# Shaping a Minibinder to a DUF4325 Protein

The binder covers a surface made of an extended, largely nonpolar loop, a short neighbouring loop and the exposed sides of adjoining helices, with a few charged side chains among them. This surface belongs to the target, a DUF4325 domain-containing protein from Lachnospiraceae. The binder is a 65-residue minibinder that meets it with two helices.

Target sequence: MVNIEIRIDVPDNVSIVAGPGPGRDAYKRNKHVIDIDCMNIISFPAHVNRIIGSFFTGFFEELRKNMTPGEIKEHFAFEESMQCYESAMQAFNKYIADNE

Starting binder sequence: MIHVKIYYFLNLKEPDDRMVLSDIHEIIKENFGIEELGPGIYDLPESAIAILKKTEGEKIRIVEL

Modelled complex:
């Protein structure tokens, strides 16, 4: 399985990533690269300290029309070397649990 | 710190709009440790204001008092 890199753009003065609007915008900017037959590896810039789950509500909104939360979990992962890895994993796991 | 009032432009029938309030409170209280001084009234650092505007900018207006 080929890994697809999804790098989320975040303004330099924004250290907390949240909200369905920004999530939806991030999906729109990256949807041409996302491949549901691959593992898609999401990363946030080093200046980001925290991810709030509402971001994933927006990011996965379109995909959820044809994918279950379990299927999303099978095809998306996070860059383990990024500074906010633990926060992103926590927010993502909560998002998946809340939508099962 | 800037003394501000946050105004909300929400339709609570919309799921995204219900999420706006939760996000605002989580950012301000849980992440910055700042308590509300009155209805929508806070003392916020510029960094918090930038985050709130980026997160929910179309659904809120932040006004310096």

In the binder's first helix, D16 and E26 form salt bridges with target R24 and R50, respectively. Between them, binder M19 rests on target P20, S54 and T57, and binder D23 hydrogen bonds to target S54. In the second helix, binder I51, K54 and T55 lie along the target loop from P11 to A18.

Each mutant is made from the best binder so far, called the template. All structures and outcomes here come from computation, not from experiment.

## Mutant 1

Changing M to F at position 19 and I to Y at position 51 sharply lowers predicted affinity. Binder F19 touches the same target residues as methionine, while binder Y51 gives up target V14 and hydrogen bonds to the backbone of target I16. Target R50 gains contact with binder E30 but loses its salt bridge to binder E26 and its hydrogen bond to binder N31. These losses may explain the decline, though either mutation could be responsible.

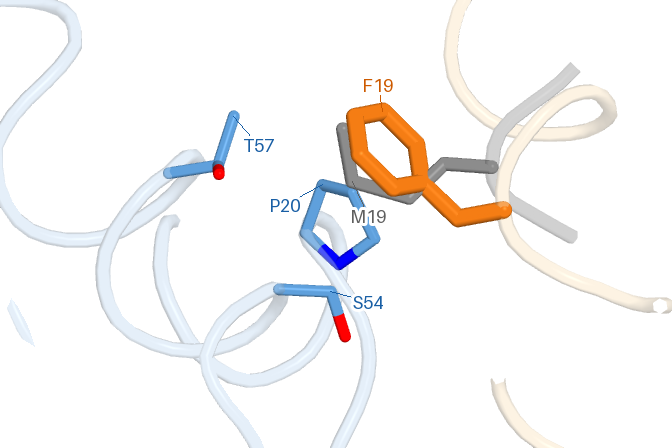
M to F at binder position 19, with the old side chain gray, the new one orange, and target P20, S54 and T57 blue. In every panel, a dashed line is a polar contact in that particular model; the discussion ignores those that don't recur across predictions.

## Mutant 2

With N to D at position 31, predicted affinity for the target improves. The asparagine, in the first helix, touches target I16 and hydrogen bonds to target R50. Aspartate is nearly the same size but negatively charged, and it forms a salt bridge with that arginine. The added attraction probably outweighs some lost packing along the target loop. This mutant becomes the template.

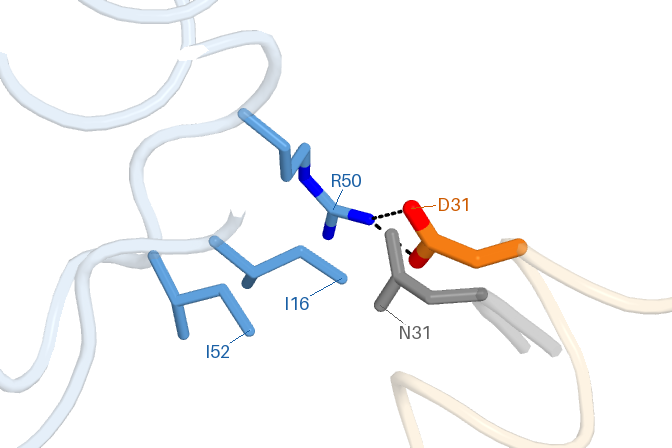
N to D at binder position 31, with target I16, R50 and I52.

## Mutant 3

Against the template, E to Y at position 26 is predicted to make a far poorer binder. The glutamate pairs with target R50 and leans on target I52. With tyrosine, the binder cannot be placed reliably, so its new contacts are unknown. A bulky, neutral ring is plausibly a poor substitute for an acid beside arginine.

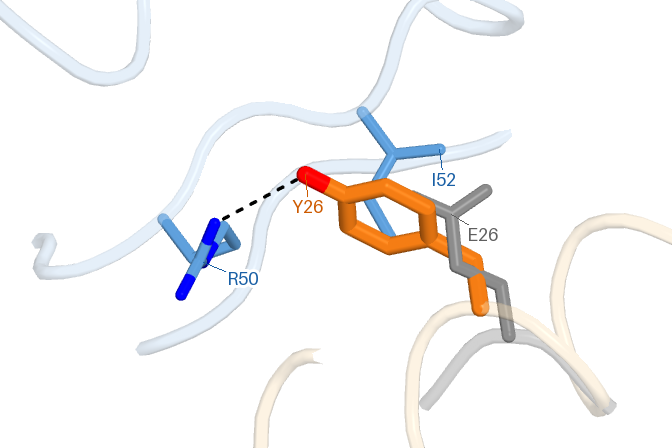
E to Y at binder position 26, with target R50 and I52.

## Mutant 4

Given P to R at position 15 and M to D at position 19, the mutant is expected to fall far short of the template in binding. Binder position 15 has no stable contact before or after. Binder D19 still reaches target P20 and S54 but loses target T57. Placing a short, charged group in a packed site is probably costly, although removing the proline could also affect the first helix.

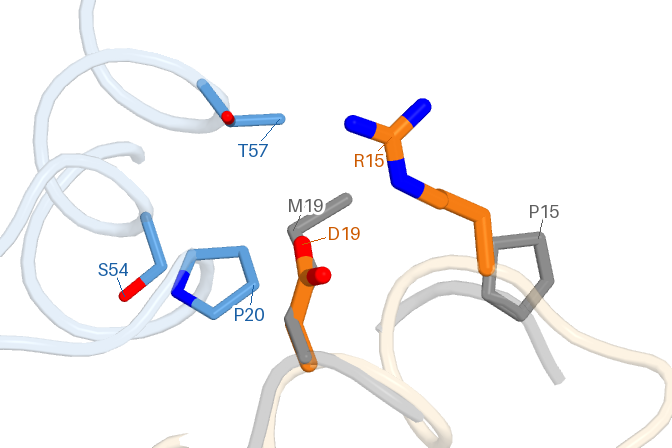
M to D at binder position 19 and P to R at position 15, with target P20, S54 and T57.

## Mutant 5

Modelled binding with I to M at position 27 and I to Q at position 51 is weaker than the template's. Binder I27, in the first helix, spans target I16 and I52, whereas methionine keeps only target I16. Binder Q51 adds packing on target V14 and hydrogen bonds to the backbone of target S15 and I16. Such bonds replace bonds to water, so they may not repay the packing lost at binder position 27.

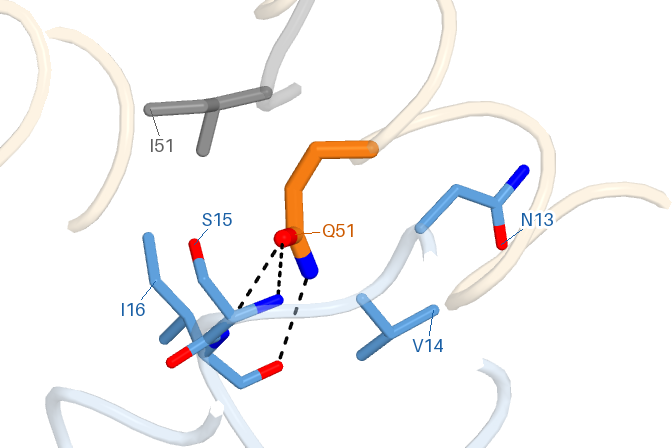
I to Q at binder position 51, with target N13, V14, S15 and I16.

## Mutant 6

Changing M to F at position 19 and D to S at position 31 greatly lowers computed affinity. The phenylalanine keeps methionine's neighbours, but the serine offers target R50 a hydrogen bond in place of a salt bridge. Binder E26 also loses its salt bridge to that arginine, and binder D23 its hydrogen bond to the backbone of target G19. Both mutations may contribute.

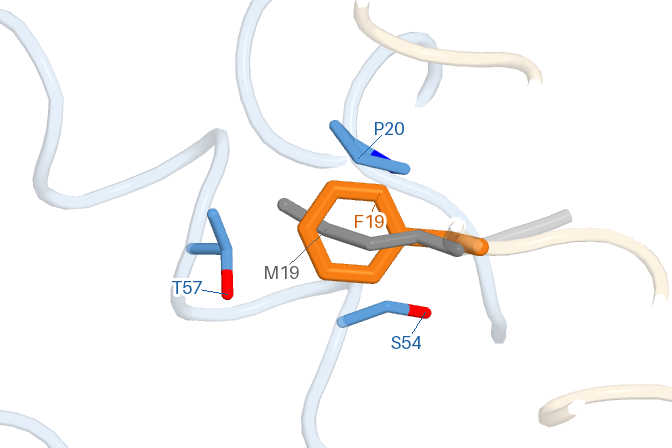
M to F at binder position 19, with target P20, S54 and T57.

## Mutant 7

With D to G at position 16 and E to S at position 26, predicted affinity worsens severely. These mutations remove the acids that pair with target R24 and R50, and no dependable bound arrangement emerges. Lost charge pairing is a likely cause, and the flexible glycine may also loosen the first helix.

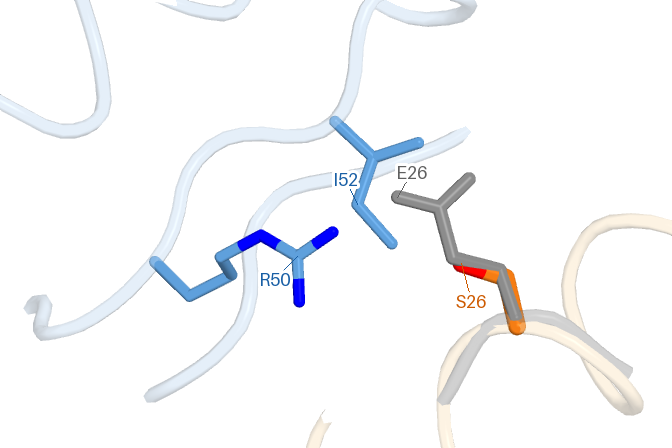
E to S at binder position 26, superimposed on the template's pose, with target R50 and I52.

## Mutant 8

Against the template, M to F at position 19 with E to K at position 30 is predicted to give a much poorer binder. Binder E30 only grazes target R50, but lysine brings a positive charge near it, where repulsion is likely. Binder F19 again keeps methionine's contacts, and the bond from binder D23 to target G19 again disappears. The lysine's share of the loss cannot be separated out.

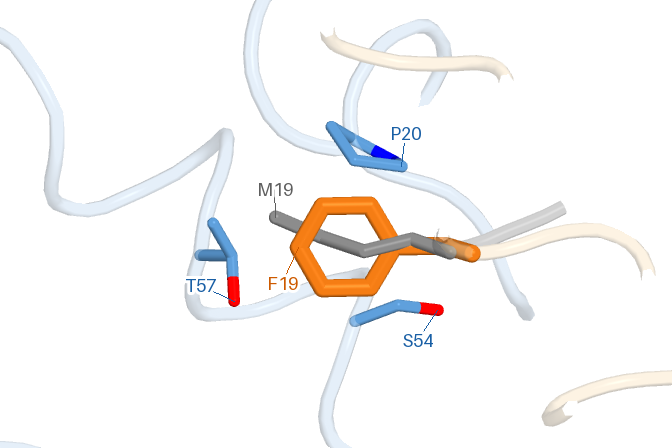
M to F at binder position 19, beside target P20, S54 and T57.

## Mutant 9

Given I to L at position 51 and K to I at position 54, binding is expected to fall well below the template's. The leucine still rests on target I16. Binder K54 lies against target N13, whereas its replacement only brushes target V14, and binder D23 loses its bond to target G19. Altered packing along the second helix may shift the first, but these modest changes do not fully explain so large a drop.

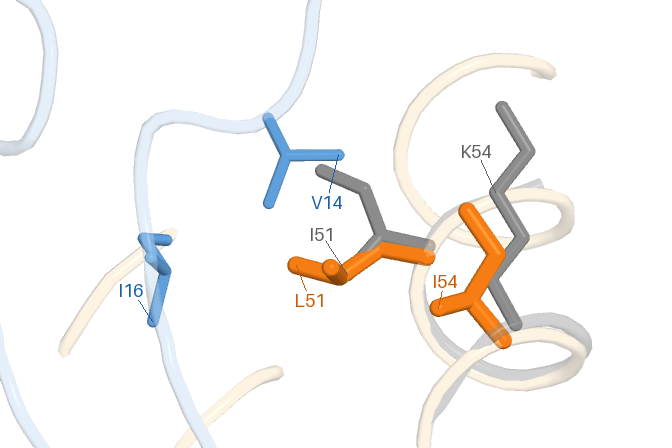
I to L at binder position 51 and K to I at position 54, with the template superimposed on the new pose beside target V14 and I16.

## Mutant 10

Modelled binding with M to F at position 19 alone is far weaker than the template's. Both side chains touch target P20, S54 and T57, but with phenylalanine, binder D23 loses its hydrogen bond to the backbone of target G19. The rigid ring may prop the helix away from a surface to which flexible methionine conforms. This mutation could therefore account for much of the decline in mutants 1, 6 and 8.

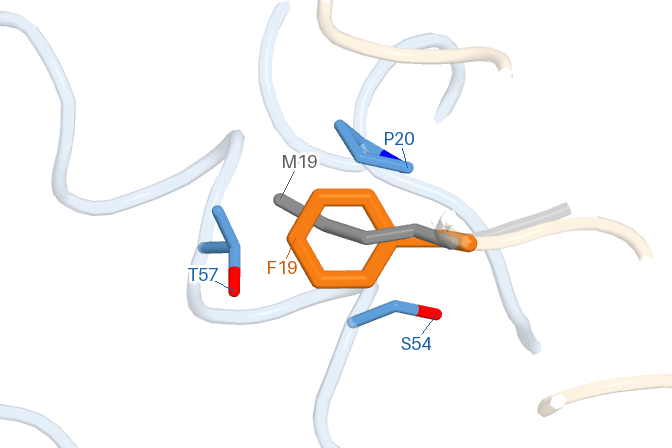
M to F at binder position 19, shown with target P20, S54 and T57.

## Mutant 11

Changing D to R at position 16 lowers predicted affinity. The aspartate forms a salt bridge with target R24. Arginine keeps the packing on target P20 and pairs with target E61 instead, but it sits near the like charge of target R24, and the binder shifts. The new salt bridge apparently does not compensate for the lost one and the added repulsion.

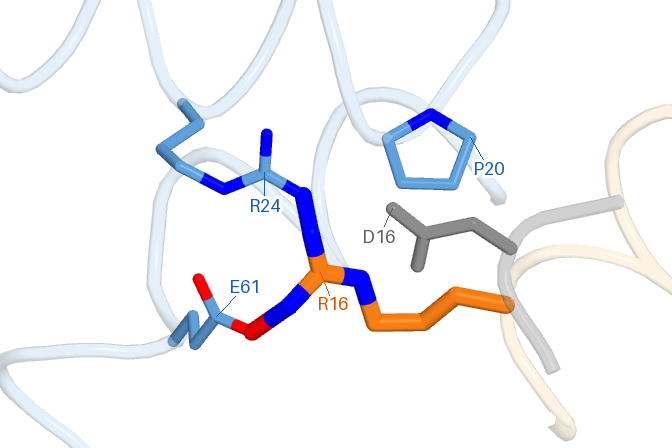
D to R at binder position 16, with target P20, R24 and E61.

## Mutant 12

With D to K at position 31 and I to K at position 51, computed affinity worsens greatly. In the template, these positions pair with target R50 and cover target I16, respectively. The mutant has no trustworthy placement on the target. Presumably one lysine repels the arginine while the other brings charge to a nonpolar patch, though neither is tested alone.

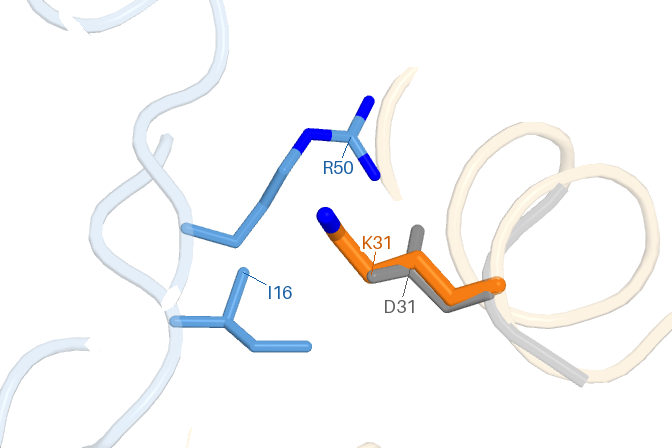
D to K at binder position 31, superimposed on the template's pose, with target I16 and R50.

## Mutant 13

Against the template, E to K at position 14 with T to N at position 55 is predicted to make a better binder. Binder position 14 lies in a loop and makes no lasting contact in either form. Binder T55 only skims target I16 and A18, whereas asparagine hydrogen bonds to their backbone and packs against target V17 and A18. Its amide can both donate and accept hydrogen bonds, which suits an exposed loop. The contacts point to binder N55, but a contribution from the charge reversal remains possible. Both mutations enter the template.

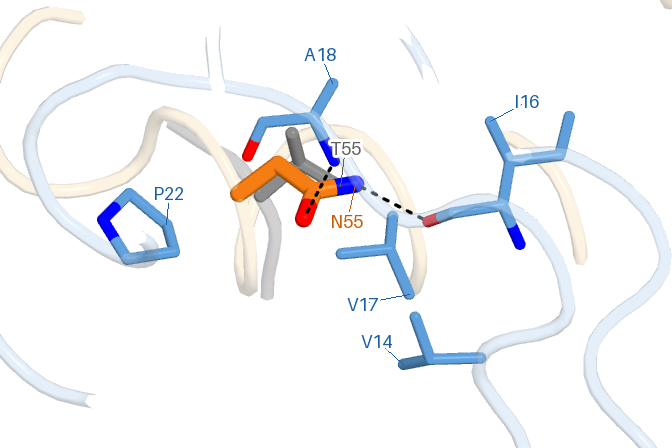
T to N at binder position 55, with the earlier binder superimposed on the new pose beside target V14, I16, V17, A18 and P22.

## Mutant 14

Given D to I at position 16 and V to W at position 20, the mutant is expected to bind far less well than the template. Isoleucine cannot keep the salt bridge to target R24, and tryptophan adds considerable bulk where valine lightly touches target P20. No reliable complex is obtained, so lost attraction and crowding are only possible explanations.

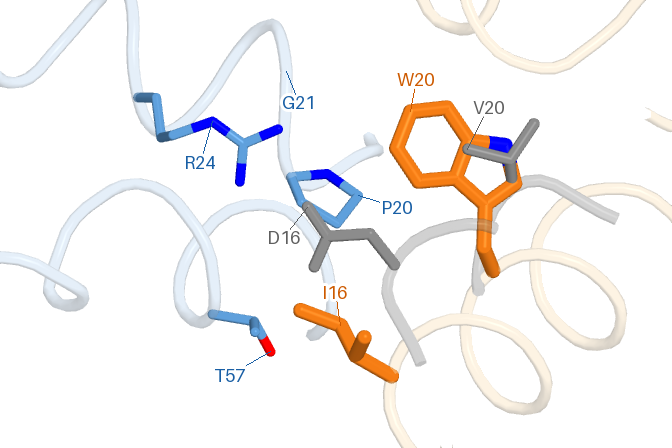
D to I at binder position 16 and V to W at position 20, with target P20, G21, R24 and T57.

## Mutant 15

Modelled binding with I to H at position 51 and K to R at position 54 is weaker than the template's. The histidine retains target V14 and I16 and bonds to the backbone of target S15 and I16, while the arginine adds contact with target N13. However, binder N55 loses its bond to target I16 and its packing on target V17. The new residues may compete with the asparagine for the same stretch of loop.

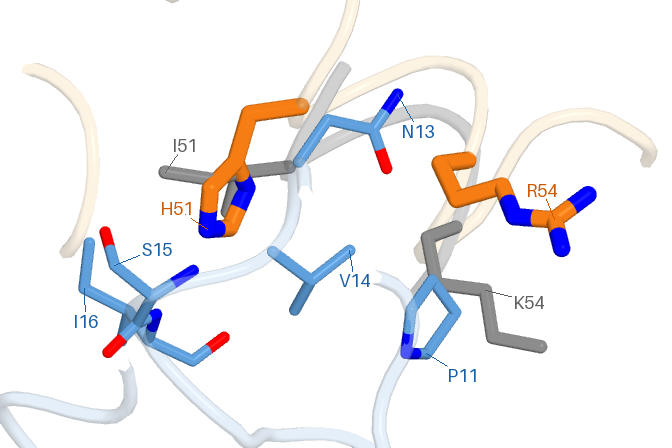
I to H at binder position 51 and K to R at position 54, with target P11, N13, V14, S15 and I16.

## Mutant 16

Changing K to F at position 54 and E to M at position 56 raises predicted affinity. Like the lysine, binder F54 lies against target P11 and V14, and an aromatic ring plausibly suits these nonpolar residues better. Binder E56 grazes target A18 and G19, while methionine makes no persistent contact. Removing a charge near the loop may also help, and the contacts do not settle which mutation matters more. Both are kept.

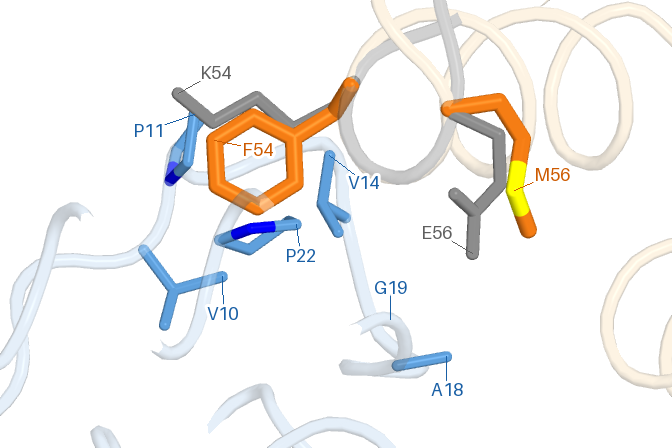
K to F at binder position 54 and E to M at position 56, with target V10, P11, V14, A18, G19 and P22.

## The resulting design

Mutant 16 is the best design overall and is predicted to bind far better than the starting binder. It carries E to K at position 14, N to D at position 31, K to F at position 54, T to N at position 55 and E to M at position 56. Its interface is modelled with confidence.

Final binder sequence: MIHVKIYYFLNLKKPDDRMVLSDIHEIIKEDFGIEELGPGIYDLPESAIAILKFNMGEKIRIVEL

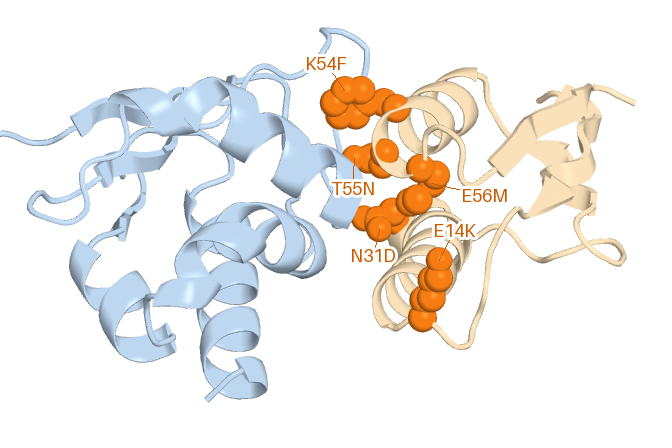
The final complex, with the target pale blue, the binder pale orange and side chains that differ from the start as orange spheres.

## What this target wants from a binder

Along the first helix, the predictions favor acids facing the target's arginines: binder D16 for target R24, and binder E26 and D31 for target R50. Between them, they favor flexible, nonpolar methionine at binder position 19. The best design also keeps binder I27 against target I16 and I52, and binder D23 bonded to target S54 and the backbone of target G19.

Along the second helix, they favor nonpolar I51 and F54 over target P11, V14 and I16, with the amide of binder N55 engaging the loop's backbone. These preferences are less certain because they come from paired mutations.

The predictions argue against removing or reversing the acids that meet the arginines, and against phenylalanine at binder position 19. Every mutant that replaces binder I51 also fares worse, even those that add hydrogen bonds, so a new contact must be weighed against the contacts lost around it.